Side-chain swaps in a minibinder against a GCN5-related N-acetyltransferase

The target is a GCN5-related N-acetyltransferase from the Terrabacteria group.

Target sequence: MRPASVEEAAVASDILSEAARWLMERGQTLWHLEELTPELLRLVARQGELFLAYWQGQAVGTLIYQHTDPLFWPEVPAGTSAFVHKVAVRRAVAGQGVAAAMLAWAQERARAEGLAFLRLDTDFNRPKLRSFYEGLGFVCVGEKRVTRMGYPLHVALYELKL

Starting binder sequence: SPTPEELEERRQMALAELAAIDKFLKKQIGPEKLEAAKKEAAALVEKENGGGSPLEKLEAYRNHLAQVVAQKFNI

Backbone model:
Amino acid sequence: MRPASVEEAAVASDILSEAARWLMERGQTLWHLEELTPELLRLVARQGELFLAYWQGQAVGTLIYQHTDPLFWPEVPAGTSAFVHKVAVRRAVAGQGVAAAMLAWAQERARAEGLAFLRLDTDFNRPKLRSFYEGLGFVCVGEKRVTRMGYPLHVALYELKL
Amino acid sequence: SPTPEELEERRQMALAELAAIDKFLKKQIGPEKLEAAKKEAAALVEKENGGGSPLEKLEAYRNHLAQVVAQKFNI
Repeated sequence: MRPASVEEAAVASDILSEAARWLMERGQTLWHLEELTPELLRLVARQGELFLAYWQGQAVGTLIYQHTDPLFWPEVPAGTSAFVHKVAVRRAVAGQGVAAAMLAWAQERARAEGLAFLRLDTDFNRPKLRSFYEGLGFVCVGEKRVTRMGYPLHVALYELKL
Repeated sequence: SPTPEELEERRQMALAELAAIDKFLKKQIGPEKLEAAKKEAAALVEKENGGGSPLEKLEAYRNHLAQVVAQKFNI
């Protein structure tokens, strides 16, 4: 994993849009394409929060790594946690352990920063995805309903103690 | 020093980012709250960047509105 440059935000947008379209085709819509534009992802890259996983010279995965999450974790004090969002891998490498390796990287980064938790949210109604995080040692500590992009979301809240 | 072409690319990039922010926030908080956020961002630019070039002010304005997105919607 390495930080995406502002110019590389378009690569992350493409990876995320591929994943979003794949999920929509399966009736499992998670992200709306209007939140995945290169322009919005450039804002994340400018903050150093957008990351790319490269395999054999090709970008194959992306995640967002942040230190606050005002939408899903508004009560968590600054300086205690890292938050991972928009974890995606290209379909061509899906199921080959790339997502797990990206989360292992995020875990080690959060430990190196001296943080107490790595936290995330995921679709409450996706049992295979929830089992994936639970298999990595994440524990569900709650659920939340929010409105994002004008649409209701129901998420499971996960934390990993570091 | 940046060339005129490099300055124009930065300007177009900031304008495209502002258009995306505008569309996103209008949908999330509505046009009235969006206009309030724009006024607040413009005031911060004047306070913090009042002596800057037009491009520097535009980029600072984009950055202040991007903070509104990050603080409310983790993007």

All structures and binding effects described here are computed predictions, not experimental measurements.

1. In the starting design, the first parent, binder Gln67 only grazes target Gln47. Does swapping glutamine 67 to histidine do anything to predicted binding at all? Not really, it's neutral, and the parent stays. His67 finds no lasting partner, suggesting that this position contributes little. Elsewhere, binder Met13 gains contact with target Val6, and binder Asn74 loses its hydrogen bond to target His85.

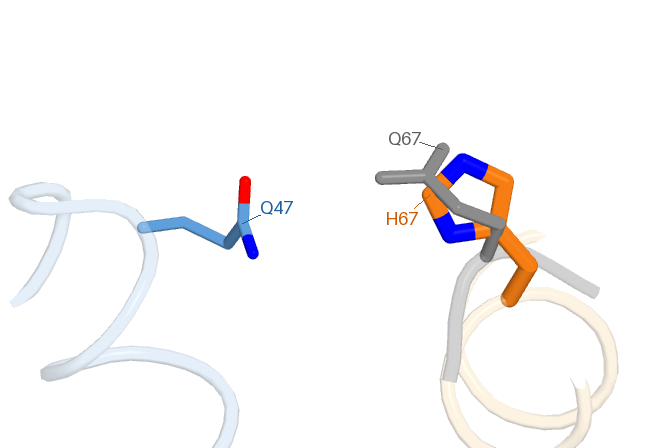
Glutamine 67 to histidine beside target Gln47, with the old side chain gray, the new one orange and the target residue blue. Each close-up shows one of several predicted models, with close polar atoms joined by dashes; the discussion ignores those that don't recur across predictions.

2. Binder Gln28 rests against target Arg148 and Met149 and hydrogen-bonds to the latter's backbone. How does glutamine 28 to leucine look for binding? Poor; predicted binding deteriorates, and the swap is dropped. Leu28 merely brushes Arg148, and its nonpolar side chain cannot supply the hydrogen bond, a likely cause of the decline. Binder Asn74 also loses its bond to target His85.

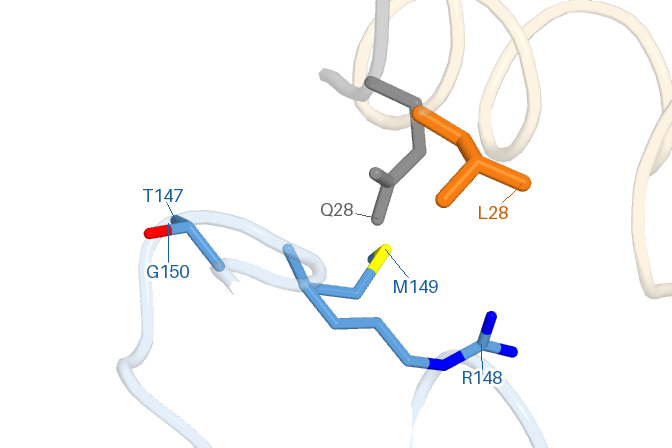
Glutamine 28 to leucine, with target Thr147, Arg148, Met149 and Gly150.

3. Binder Ala16 lightly touches target Glu39 and Arg42. Is modelled binding impaired by changing alanine 16 to lysine? Yes, it is, so the parent stands. Lys16 only skims Glu39, while binder Ala20 loses contact with target Leu40 and binder Asn74 its hydrogen bond to target His85. A positive charge may be unwelcome so near Arg42.

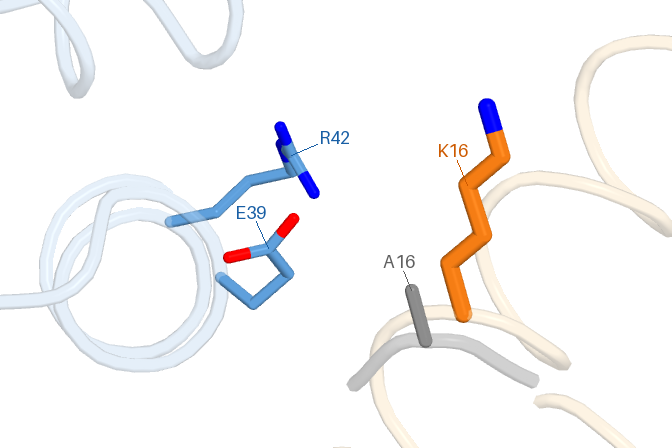
Alanine 16 to lysine, with target Glu39 and Arg42.

4. Binder Gln71 makes glancing contact with target Pro70. Does glutamine 71 to lysine weaken or strengthen the binder's predicted grip? Neither, the grip is essentially unchanged, and the parent is kept. Lys71 meets Pro70 just as lightly, apparently adding nothing. Binder Ala66 parts from target Leu43, and binder Asn74 loses its bond to target His85, without evident cost.

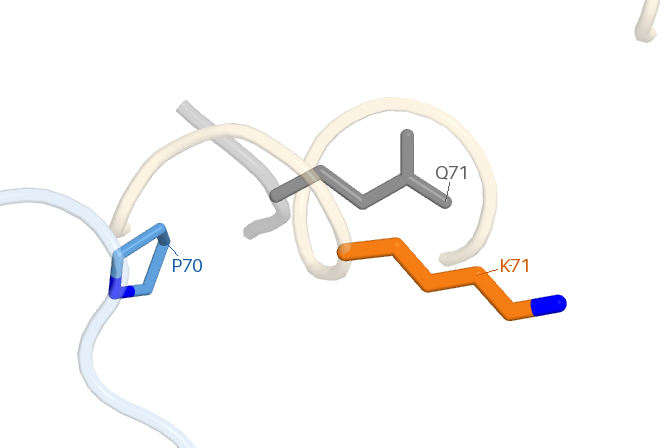
Glutamine 71 to lysine, with target Pro70.

5. Binder Asn74, in the C-terminal tail, hydrogen-bonds to target Asp69 and His85 and leans on that histidine. What is the expected affinity change for the asparagine 74 to aspartate variant? A decrease, and the variant is set aside. It cannot be placed reliably on the target, so its contacts are unknown. Repulsion between the new carboxylate and Asp69 is a plausible cause.

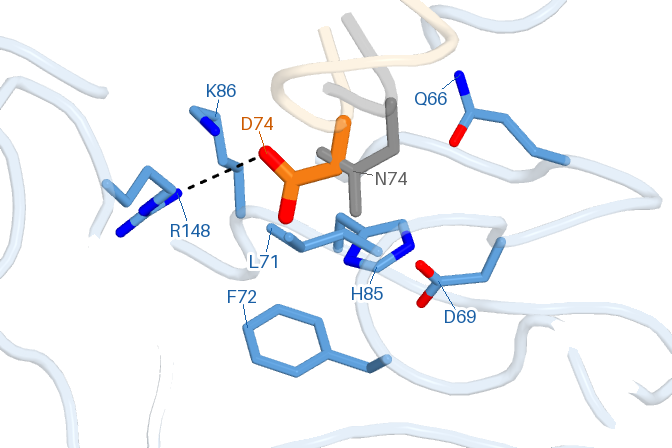
Asparagine 74 to aspartate, with target residues including Asp69, His85 and Lys86.

6. Binder Ala16, on helix 1, sits just within reach of target Glu39 and Arg42. Does alanine 16 to leucine make any difference to computed binding? Not really, so alanine stays. Leu16 settles against Glu39, binder Phe24 and Gln28 engage target Glu34, and binder Phe73 meets target Met149. Losses may offset these gains: binder Ala20 leaves target Leu40, and binder Asn74 no longer bonds to target His85.

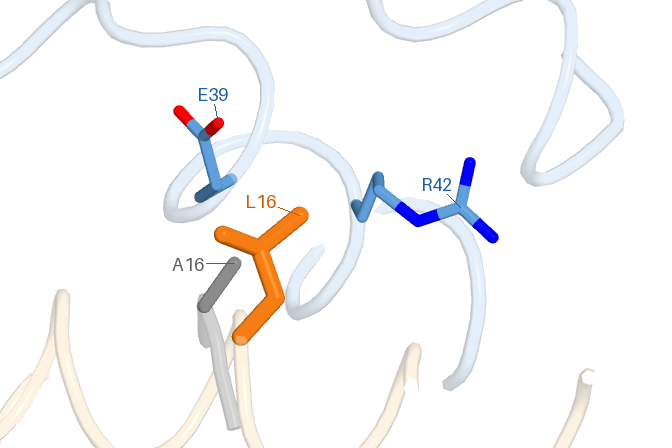
Alanine 16 to leucine, with target Glu39 and Arg42.

7. Binder Lys72 has only faint contact with target Leu71. How does lysine 72 to methionine look for binding? Unremarkable, with predicted binding about the same, and the swap is not adopted. Met72 hydrogen-bonds to target Arg148 through its own backbone. That bond needs no particular side chain, so methionine itself seems to offer little.

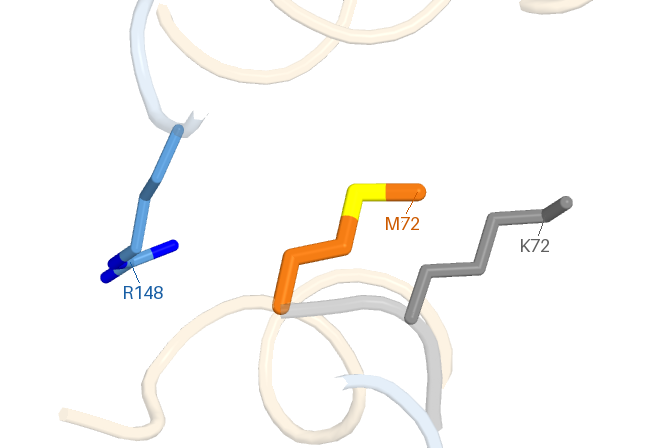
Lysine 72 to methionine near target Arg148, with the parent overlaid on the variant's pose.

8. Binder Ala70, on helix 3, has no consistent partner on the target. Is modelled binding impaired by alanine 70 to leucine? Not at all; it's enhanced, and this variant becomes the parent. Leu70 lies against target Gln47, although binder Asn74 loses its hydrogen bond to target His85. The longer nonpolar side chain probably fills space that alanine cannot reach.

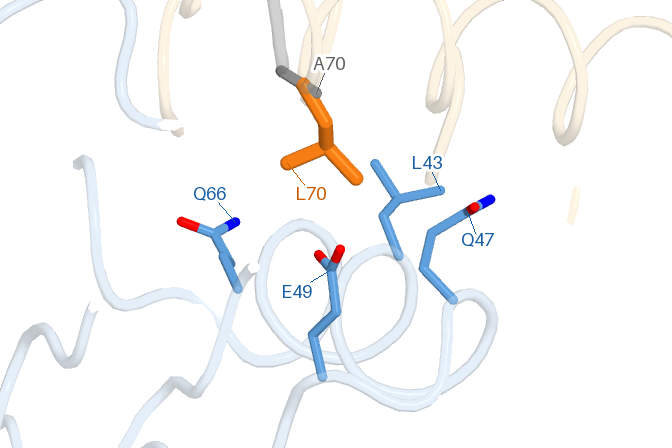
Alanine 70 to leucine, with target Leu43, Gln47, Glu49 and Gln66.

9. Binder Glu17 nestles against target Glu39, Arg42 and Leu43 and forms salt bridges with target Arg42 and Arg46. Does glutamate 17 to glycine weaken or strengthen the predicted grip? It weakens it greatly, and Glu17 is retained. No dependable bound arrangement emerges. Glycine removes both the charge pairing and the side-chain packing, and it may also destabilize helix 1.

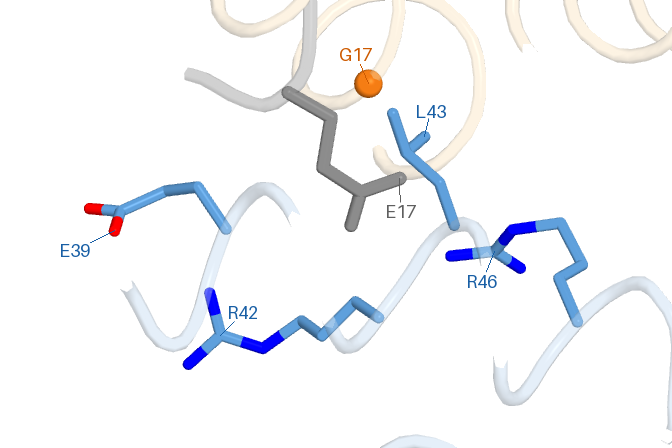
Glutamate 17 to glycine, with target Glu39, Arg42, Leu43 and Arg46.

10. Binder Arg62 lies against target Leu43 and Arg46, despite sharing the latter's positive charge. What is the expected affinity change for the arginine 62 to lysine variant? A large decrease, so the parent remains. The binder's placement becomes uncertain, leaving no contacts to explain the drop. Since lysine keeps the charge, arginine's reach or its flat guanidinium group may be what matters.

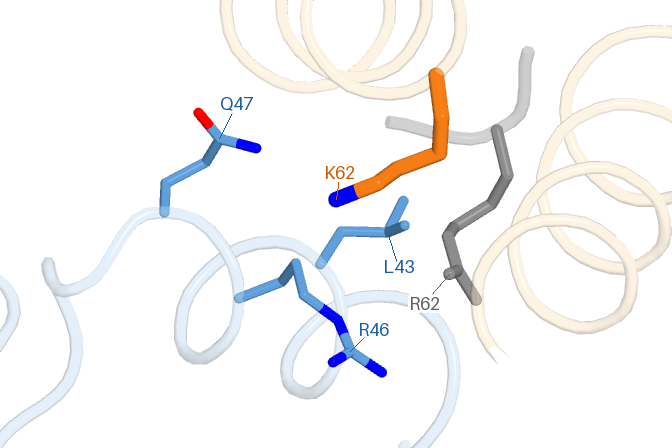
Arginine 62 to lysine, with target Leu43, Arg46 and Gln47.

11. Binder Leu70 rests on target Gln47. Does leucine 70 to glutamate do anything to predicted binding? Yes, it weakens it, and leucine stays. Glu70 hydrogen-bonds to target Gln66 but comes close to the negatively charged target Glu49. Repulsion and lost nonpolar packing probably outweigh both that bond and the new contacts of binder Gln28 with target Met149 and binder Asn74 with target His85.

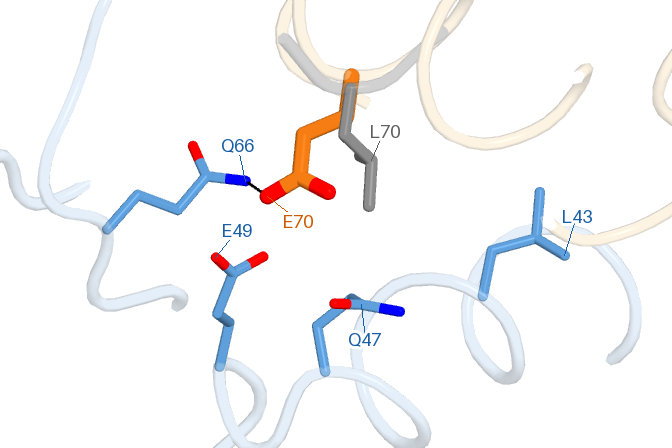
Leucine 70 to glutamate, with target Leu43, Gln47, Glu49 and Gln66.

12. In the current parent, binder Gln28 hydrogen-bonds to the backbone of target Met149. How does glutamine 28 to glutamate look for binding? Promising: predicted binding improves, and the swap is carried forward. Glu28 keeps that bond in the model and lies along target Arg148, forming a salt bridge. Adding a complementary charge without changing size likely explains the gain. Binder Val69, Leu70 and Asn74 also pick up target Leu43, Val44 and Phe72, respectively.

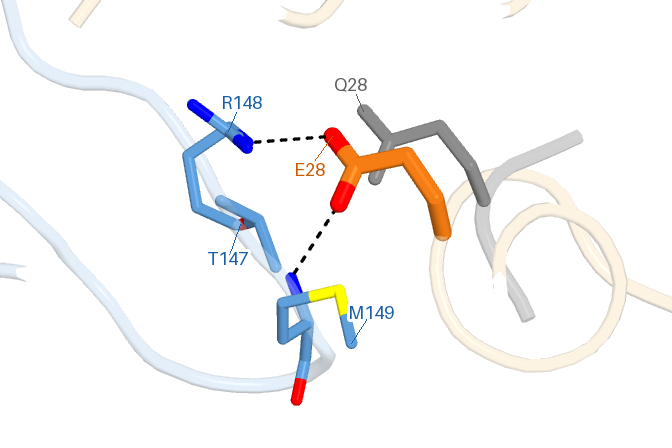
Glutamine 28 to glutamate, with target Thr147, Arg148 and Met149.

13. Binder Asn74 now touches target Asp69, Leu71, Phe72 and His85, hydrogen-bonding to Asp69 and, through its own backbone, to His85. Is computed binding impaired by asparagine 74 to glycine? Not at all; it's enhanced, giving a new parent. The Gly74 backbone bonds to target Arg148, while binder Ile75 loses its contact with that arginine and its backbone bond to target Trp31. The contacts alone do not explain the gain; glycine may let the tail bend with less strain.

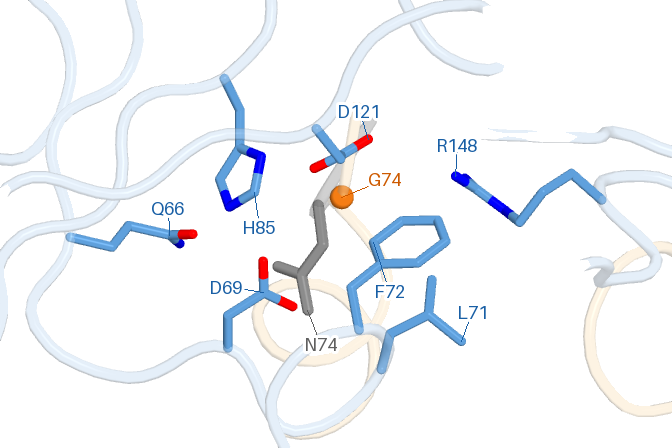
Asparagine 74 to glycine, with target residues including Asp69, His85 and Arg148.

14. Binder Gly74 meets target Arg148 through a backbone hydrogen bond. Does glycine 74 to threonine weaken or strengthen the modelled grip? It weakens it, so glycine is kept. Yet Thr74 touches target Leu71, Phe72 and His85 and hydrogen-bonds to target Lys86 and Arg148, and binder Ile75 regains its bond to target Trp31. Perhaps the branched side chain restricts the tail at a cost these contacts cannot repay.

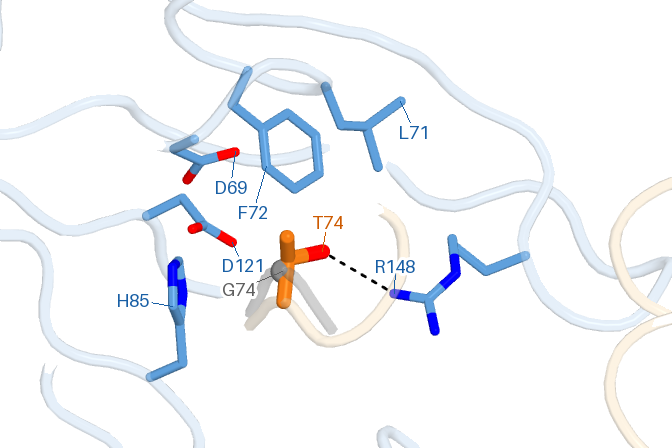
Glycine 74 to threonine, with target residues including Leu71, Phe72, His85 and Arg148.

15. Binder Phe73 sits against target Val44 and Ile64. What is the expected affinity change for the phenylalanine 73 to methionine variant? An increase, and it takes over as the parent. Met73 keeps those partners, reaches target Gln66 and uses its backbone to hydrogen-bond to target Lys86. A slim, flexible side chain may fit this nonpolar patch better than a rigid ring.

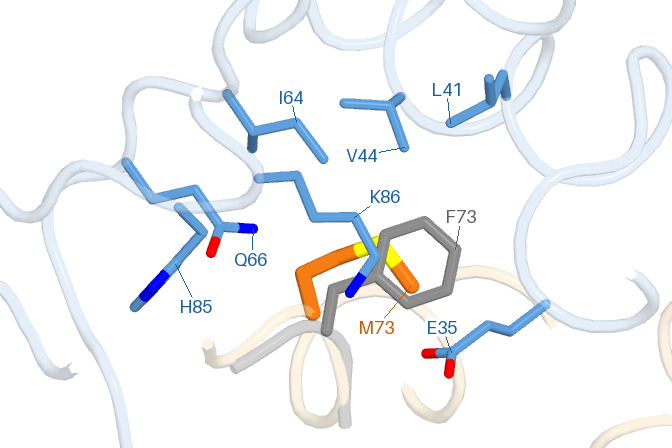
Phenylalanine 73 to methionine, with target residues including Val44, Ile64, Gln66 and Lys86.

16. With binder Met73 beside it, Gly74 still bonds through its backbone to target Arg148. Does returning glycine 74 to asparagine do anything to predicted binding? Yes, it weakens it, and the parent stands. Asn74 contacts and hydrogen-bonds to target His85 instead. Binder Leu70 and Met73 gain contact with target Leu43 and Leu40, respectively, but backbone bonds from binder Leu70 to target Gln66 and binder Ile75 to His85 disappear. A side chain here again seems to disturb the tail's fit.

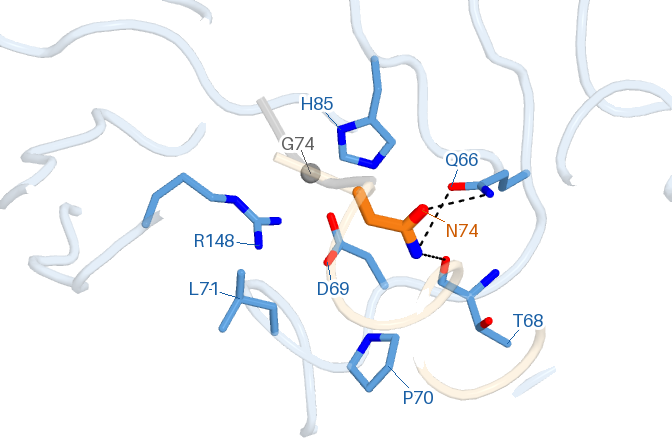
Glycine 74 to asparagine, with target residues including Gln66, His85 and Arg148.

17. Binder Arg62 sits near target Arg46, which is also positive. How does arginine 62 to glutamine look for binding? Poor; computed binding deteriorates, and arginine stays. Gln62 only skims target Leu43 and Arg46, and binder Met13 loses target Arg42, although binder Leu70, Gly74 and Ile75 gain contacts. Since both lysine and glutamine fall short, arginine's shape probably matters more than any repulsion, though the contacts do not show how.

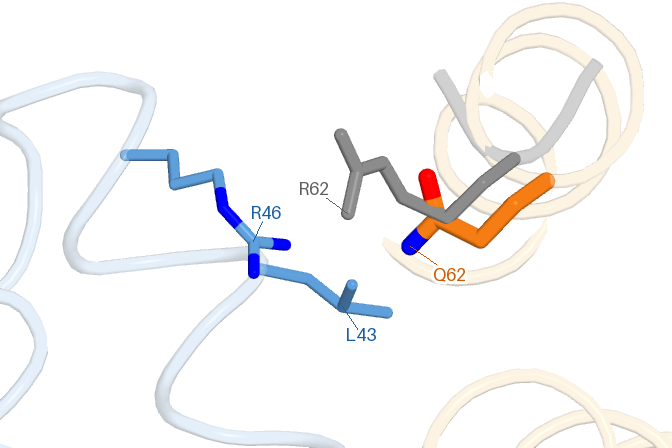
Arginine 62 to glutamine, with target Leu43 and Arg46.

The best design combines glutamine 28 to glutamate, alanine 70 to leucine, phenylalanine 73 to methionine and asparagine 74 to glycine. It is predicted to bind far better than the starting design, and its interface is modelled with confidence.

Final binder sequence: SPTPEELEERRQMALAELAAIDKFLKKEIGPEKLEAAKKEAAALVEKENGGGSPLEKLEAYRNHLAQVVLQKMGI

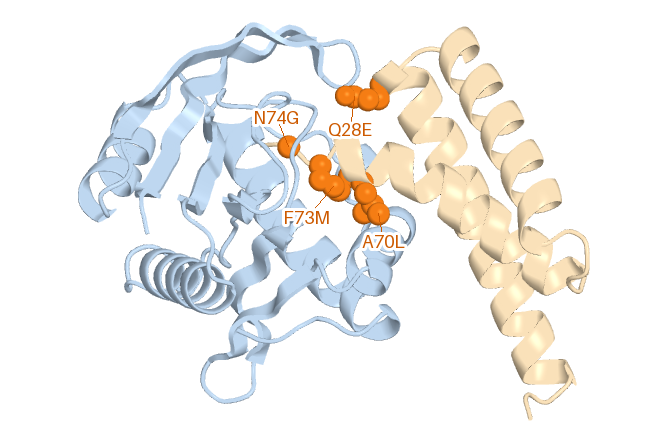
The final complex, with the target pale blue, the binder pale orange and the side chains that differ from the start as orange spheres.

On binder helix 1, the predictions favor glutamates facing the target's arginines: Glu17 for target Arg42 and Arg46, and Glu28 for target Arg148. Binder Lys27 adds a salt bridge to target Glu34, while binder Ala20, Ile21, Phe24, Ala66 and Val69 cover target Leu40, Leu43 and Met149 with nonpolar side chains. No variant tests these supporting positions, so their roles rest on the modelled structure alone.

On helix 3 and the tail, the predictions favor arginine at binder position 62, leucine at 70 against target Val44 and Gln47, methionine at 73 against target Val44, Ile64 and Gln66, and glycine at 74. The tail makes its hydrogen bonds through its backbone, reaching target Trp31, His85, Lys86, Asp121 and Arg148, while binder Ile75 tucks against target Leu30, Thr122 and Leu153.

The predictions argue against removing the binder's side chain at 17, placing leucine at 28 or lysine at 16, or trading Arg62 for lysine or glutamine. They also disfavor acidic residues at 70 and 74, near target Glu49 and Asp69, and threonine or asparagine in place of Gly74, even where the larger residue touches more of the target.